Substitutions in a minibinder against a DUF4440 domain-containing protein

The target, a DUF4440 domain-containing protein from Gammaproteobacteria: MSDLSDIKKTREHWYTAYFQGDTDVLQKIEASDFYVTSPKGKEDRVTRYDTIKQAMEKGKWFKTSITLEEDALEYLLNDRKAMVLGHGRTIENGAPLLEMAFEEKWVKSKSGWQVQALHLNKVS

The starting 67-residue minibinder: MRSFKRSIILDTVYMIRDERLRKGGLTQEDVDAIFDRLEEKYGPYLEEDPELREYFDDLREKVKEVV

In silico complex, binder last:
């Protein structure tokens, strides 16, 4: 199975785990130095997982089906690193919720491909 | 100003896709040519916005790291 196929499959699991609030799965897919940047600032792995866990305990994490609709997507890779460039939106109950452009950095480790960074650029 | 980051990403994605369809691959030289054309298109905005300039230059280097 190609590196591209592995990244695509892992990326699908990554989105599923995120919307399910499954921090055990996220911890396996996200690199130990993983971080997210957005207009709100930078968020490291520890803060990200704590936020998810607290929201899950309060019943305030995503309760309805959330899907991701991507209308532009490009994968760039060599044998050790990859980048995913794209634009898309989240859909909640048939309505667009959030639209953004994004950049993902992926690295190949001994256990497989892991996402190392996510950069979100909100559409105003 | 925030719409320029979105436009730059979309243009980059489509220009990479087009180059791959035409040549069956993408080289460092191809990436530089793409970003040179993007610099022509966005030049005035890059000159007036240091954050956008930094974003643009960083994006070029990130793409080149994986090509």
């Amino acid at each position: 199975m190609s590196d591209l196929s592995d990244i695509k499959k892992t990326r699908e699991h990554w989105y599923t785990a995120y919307f399910q609030g499954d921090t055990d799965v996220l911890q396996k897919i996200e690199a130990s130095d993983f971080y997210v940047t957005s207009p709100k600032g930078k968020e490291d792995r520890v803060t990200r997982y704590d936020t998810i866990k607290q929201a899950m305990e309060k019943g305030k994490w995503f309760k309805t089906s959330i899907t991701l609709e991507e209308d532009a997507l490009e994968y760039l890779l060599n044998d050790r690193k990859a980048m995913v460039l794209g634009h898309g939106r989240t859909i909640e109950n048939g309505a667009p919720l959030l639209e953004m452009a994004f950049e993902e950095k992926w690295v190949k480790s001994k256990s497989g491909w892991q996402v190392q960074a996510l950069h979100l650029n909100k559409v105003s | 100003m925030r719409s320029f980051k979105r436009s730059i990403i979309l243009d980059t994605v489509y220009m990479i896709r087009d180059e791959r369809l035409r040549k069956g691959g993408l080289t460092q030289e191809d990436v530089d040519a793409i970003f040179d054309r993007l610099e022509e298109k966005y030049g005035p905005y890059l000159e007036e916005d240091p954050e956008l300039r930094e974003y643009f230059d960083d994006l070029r280097e990130k793409v080149k790291e994986v090509v």

The site lies mostly on the target's strands, mixing hydrophobic residues such as Leu76, Met83, Leu85 and Ala101 with polar ones such as Glu74, His87 and Glu103. The binder covers it with helices 1 and 3. All structures and binding effects described here come from computational prediction, not laboratory measurement. Each candidate is made from, and compared with, the parent sequence, meaning the best design so far. Substitutions are always in the binder.

The first candidate is Gly25→Ser, at a loop position with no lasting target contact. It would seem to leave predicted affinity about where it was. Serine finds no partner either, which probably explains the result, and glycine stays.

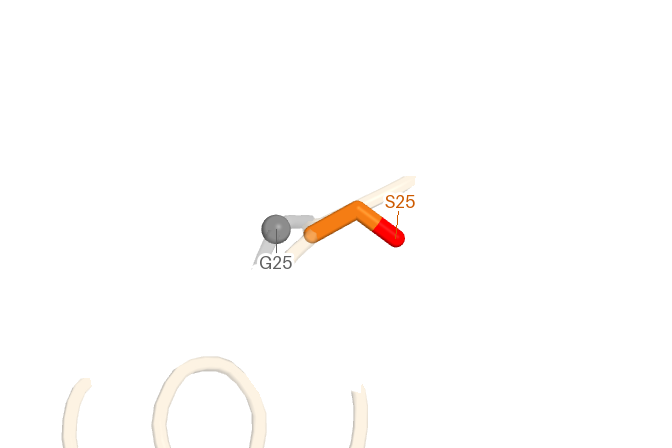
Gly25→Ser, with the old residue gray and the new one orange; target residues, blue in the close-ups, are too distant to appear here. Each close-up shows one of several predicted models, with close polar atoms joined by dashes; the discussion ignores those that don't recur across predictions.

Ile9→Thr changes a helix 1 residue resting on the target's Gly86, Ala101 and Glu103. With it, the modelled binder may well bind less avidly. No reliable bound arrangement emerges, perhaps because a hydroxyl is costly to bury here.

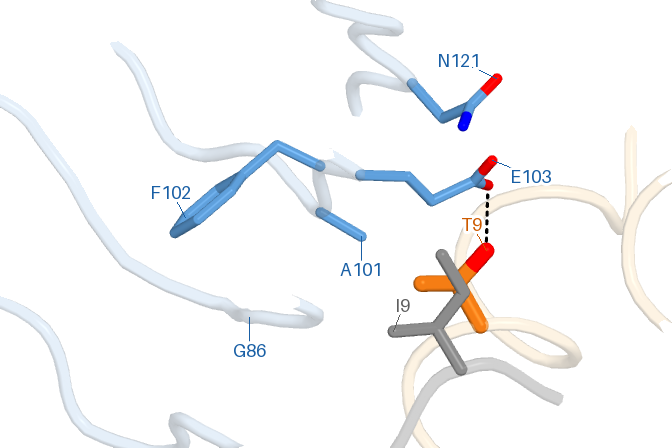
Ile9→Thr beside target Gly86, Ala101 and Glu103.

Ile9→Phe offers the same patch an aromatic ring. The binder is predicted to hold the target less firmly. Its placement is uncertain, but the ring may be too bulky where the helix meets the sheet.

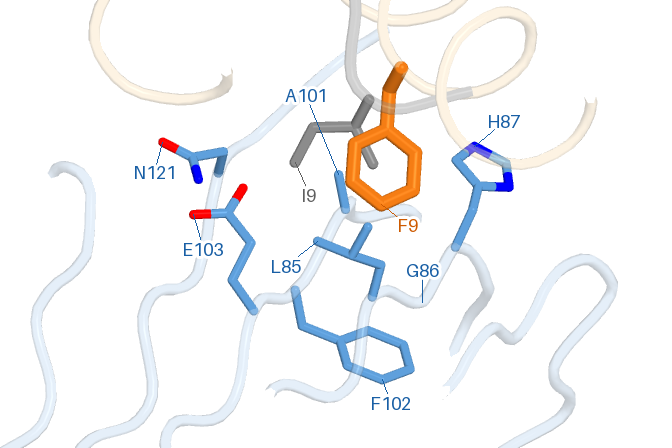
Ile9→Phe beside target Leu85, Gly86, Ala101 and Glu103.

Arg20→Val/Tyr55→His alters both helices. Arg20 forms a salt bridge with target Glu74 and a hydrogen bond to the target's Tyr75 backbone, while Tyr55 leans on and hydrogen-bonds to target Glu103. Under this pair, the interface is expected to weaken. The binder has no dependable docking position, and losing either polar anchor could be responsible.

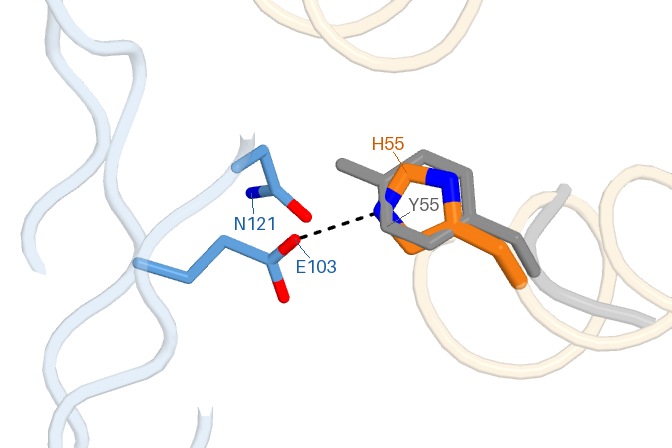
Tyr55→His with target Glu103 and Asn121.

Ile9→Val/Arg20→Ala trims the side chain over target Ala101 and removes the arginine bridging to target Glu74. Carrying both, the binder is computed to bind worse than the parent sequence. No clear complex forms. The missing salt bridge is a plausible cause, though the two effects cannot be separated.

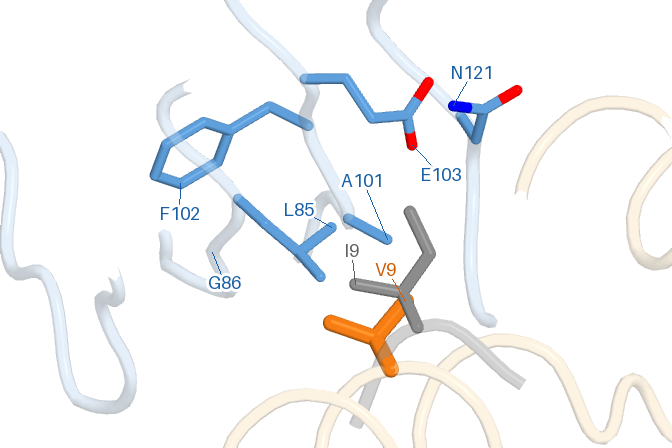
Ile9→Val with target Gly86, Ala101, Phe102 and Glu103.

In Leu10→Met/Glu65→Gln, the original leucine lies against target His87, and the glutamate's backbone hydrogen-bonds to target Asn78. The pair would seem to leave predicted affinity lower. Without a trustworthy bound structure, contacts cannot tell us whether methionine's flexibility or the lost charge matters.

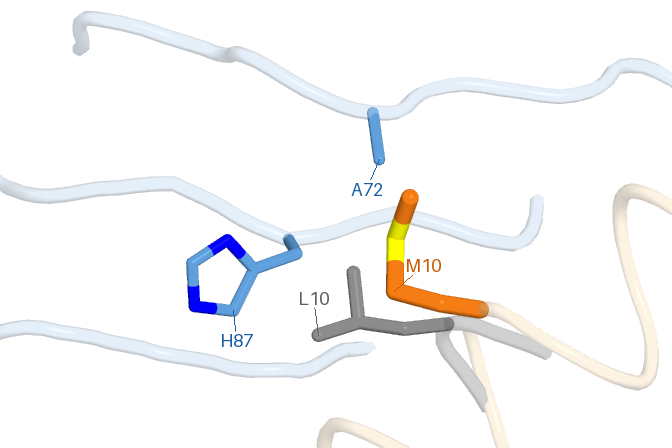
Leu10→Met with target Ala72 and His87.

Arg17→Tyr replaces a helix 1 residue that pairs with target Glu74 and hydrogen-bonds to the backbone of target Leu73. The modelled binder may well bind far less avidly. It cannot be placed with confidence, and a rigid, neutral ring is presumably a poor stand-in for arginine's reach and charge.

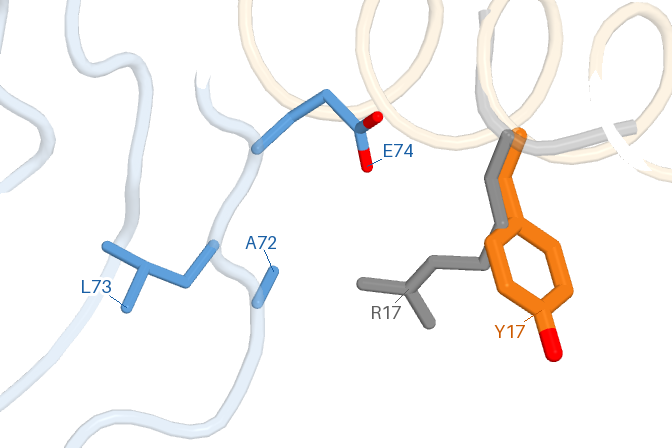
Arg17→Tyr, overlaid on the parent's pose, with target Ala72, Leu73 and Glu74.

Thr12→Phe enlarges a helix 1 residue that only grazes target Leu85. The binder is predicted to hold the target much less firmly. No convincing complex results, which suggests that even this lightly engaged position lacks room for a ring.

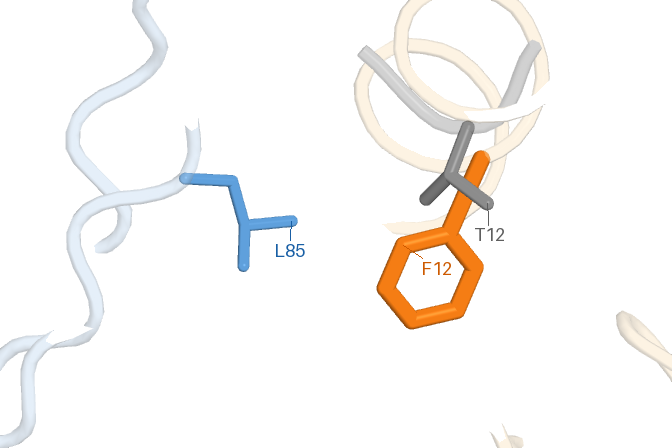
Thr12→Phe with target Leu85.

Tyr55→Leu changes only the helix 3 tyrosine that hydrogen-bonds to target Glu103. The interface is expected to become weaker. The bound geometry is unresolved, but leucine's inability to make that bond is a likely reason.

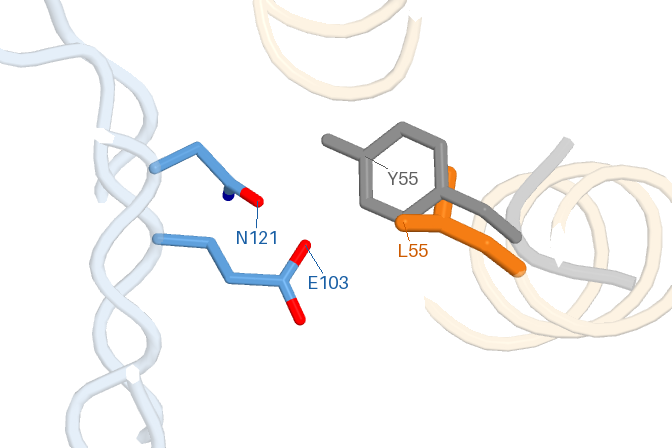
Tyr55→Leu with target Glu103 and Asn121.

Arg6→Tyr sits early in helix 1, where arginine contacts target His87 and Val123 and hydrogen-bonds to the histidine. Carrying it, the binder is computed to bind far better than the parent sequence. Tyrosine keeps a hydrogen bond to His87 and spreads over target Met100, Ala101, Asn121, Lys122 and Val123. Binder Tyr14 also engages target Ala72 and His87, although binder Val63 leaves target Leu76. A broad ring with a polar tip probably seats this end of the helix better. This candidate becomes the parent sequence.

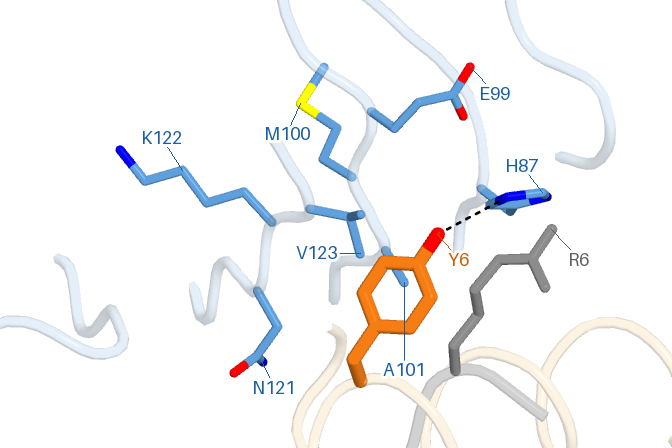
Arg6→Tyr among target His87, Met100, Ala101, Asn121, Lys122 and Val123.

Val13→Pro/Leu59→Gln replaces a helix 1 valine lying on target Glu74 and Leu85, and a helix 3 leucine brushing target Met83, Leu85 and Glu103. This would seem to leave predicted affinity far lower. There is no reliable pose to inspect. Proline probably disrupts the helix, though glutamine's polarity could contribute.

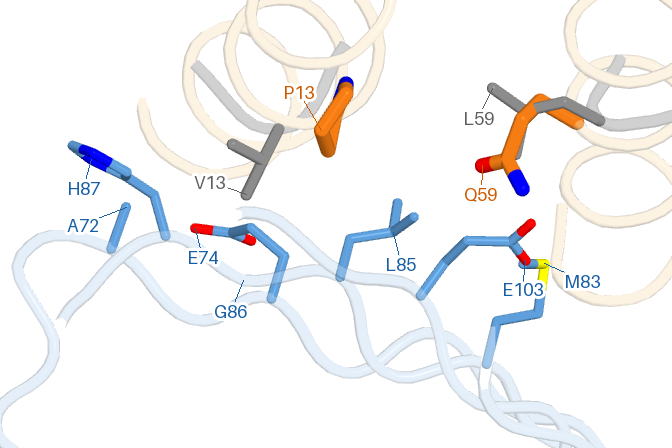
Val13→Pro/Leu59→Gln, overlaid on the parent's pose, with target Glu74, Met83, Leu85 and Glu103.

Lys5→Glu reverses the charge of a helix 1 residue that just reaches target Asn121. The modelled binder may well bind much as before. Glutamate hydrogen-bonds to target His119 and Asn121, while binder Lys62 loses its bond to His119, so gains and losses may cancel. The parent sequence keeps Lys5.

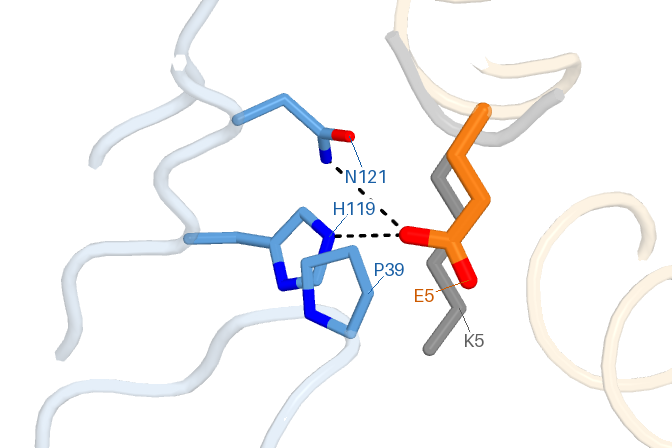
Lys5→Glu with target Pro39, His119 and Asn121.

Val66→Tyr alters the end of helix 3, where valine nestles among target Leu76, Leu77, Lys81, Ala82 and Met83. The interface is expected to become much weaker. Tyrosine touches the same residues, but binder Ile16 leaves target Leu76, and binder Tyr55 and Lys62 lose hydrogen bonds to target Glu103 and His119. The extra bulk may shift the whole binder.

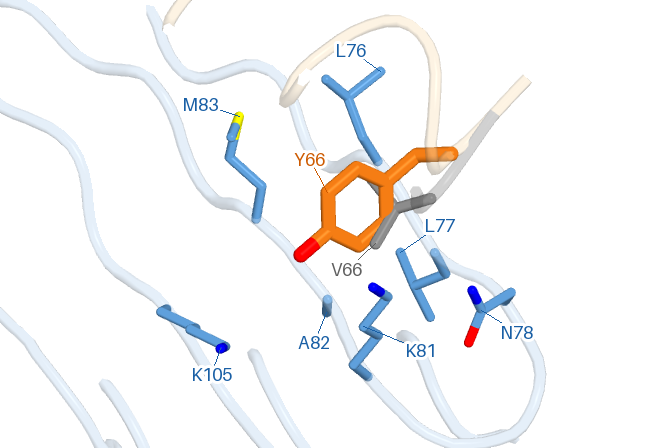
Val66→Tyr among target Leu76, Leu77, Lys81, Ala82 and Met83.

Tyr55→Leu returns, now alongside Tyr6, again replacing the hydrogen-bond partner of target Glu103. The binder is computed to bind worse than the parent sequence. This time it docks, but leucine makes no persistent target contact, supporting the idea that tyrosine's length and hydroxyl matter.

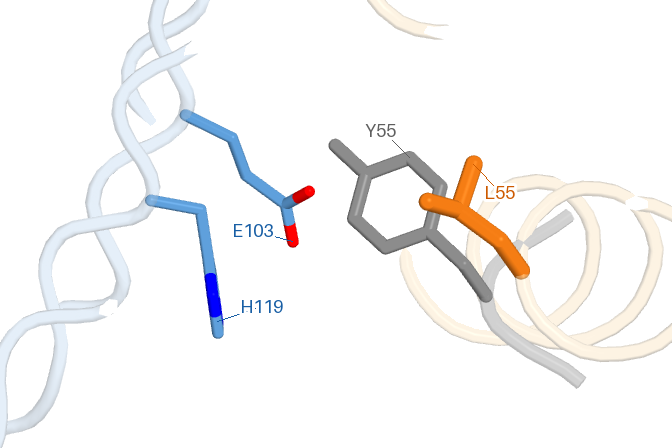
Tyr55→Leu with target Glu103 and His119.

Lys62→Tyr replaces a helix 3 lysine that touches the target's Met83, salt-bridges to its Glu103 and hydrogen-bonds to its His119. The binder is predicted to hold the target more firmly. Tyrosine lies across target Lys81, Ala82, Met83 and Lys105 and hydrogen-bonds to the Ala82 backbone, while binder Val63 regains target Leu76. The broader packing apparently outweighs the lost salt bridge, and Tyr62 joins Tyr6 in the parent sequence.

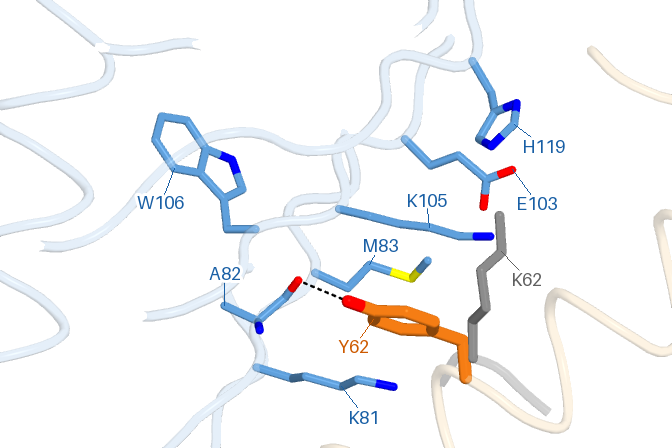
Lys62→Tyr with target Lys81, Ala82, Met83, Glu103 and Lys105.

Tyr6→Trp/Ile9→Phe enlarges neighbours on helix 1: the tyrosine bonded to target His87 and the isoleucine on target Ala101 and Phe102. The pair would seem to leave predicted affinity much lower. Tryptophan lacks the His87 bond, and although phenylalanine adds target Leu85 and Glu103, binder Val13 loses target Ala72 and Glu74, and binder Tyr55 loses its bond to Glu103. Either ring, or both, may wedge the surfaces apart.

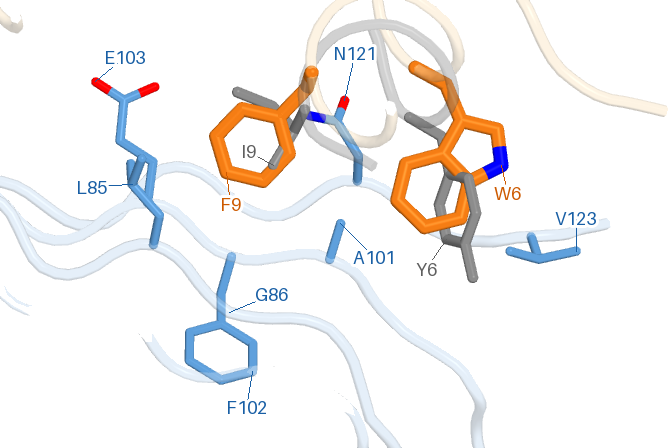
Tyr6→Trp/Ile9→Phe with target Leu85, Ala101, Phe102, Glu103, Asn121 and Val123.

Ile9→Val/Glu19→Thr shortens that same isoleucine and replaces a helix 1 glutamate with no stable target contact. The modelled binder may well bind more avidly. Valine keeps target Ala101 and Phe102 and adds Glu103, while Thr19 stays unengaged. Binder Arg17 gains a hydrogen bond to the backbone of target Asp71, and binder Leu59 meets target Glu103. Valine may let the helix settle closer, but neither substitution is tested alone. Both are kept.

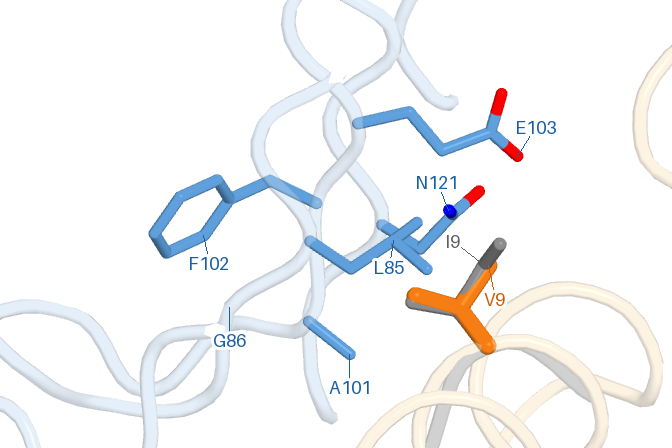
Ile9→Val with target Ala101, Phe102 and Glu103.

The best design overall carries Arg6→Tyr/Ile9→Val/Glu19→Thr/Lys62→Tyr, has a confidently modelled interface, and is predicted to bind far better than the start.

Its sequence: MRSFKYSIVLDTVYMIRDTRLRKGGLTQEDVDAIFDRLEEKYGPYLEEDPELREYFDDLREYVKEVV

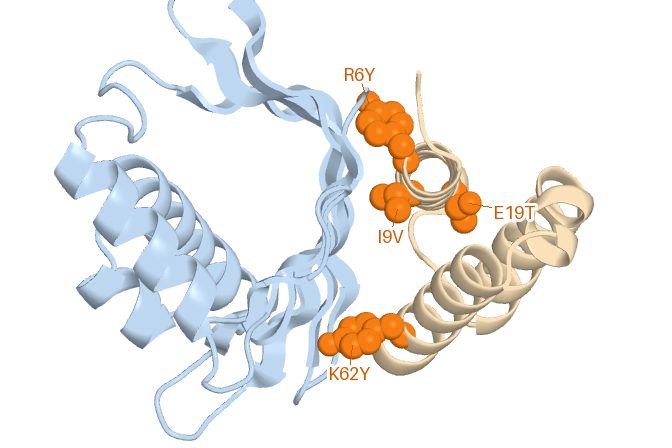
The whole final complex, with the target pale blue, the binder pale orange and side chains that differ from the start as orange spheres.

For this target, the predictions favor tyrosines at binder positions 6 and 62, each combining broad packing with hydrogen bonding, the former to target His87 and the latter to the backbone of target Ala82 and Trp106. They also favor keeping Tyr55 opposite target Glu103 and Arg17 beside target Glu74. Arg20 looks useful there too, though it is only ever changed in pairs. Modest aliphatic side chains appear to suit the close-fitting spots: valine or isoleucine at binder position 9, and valine at 66 and probably 13.

The predictions argue against aromatic rings at binder positions 9, 12, 17 and 66, threonine at 9 and leucine at 55. On the weaker evidence of paired substitutions, they also discourage tryptophan at 6 and proline within helix 1.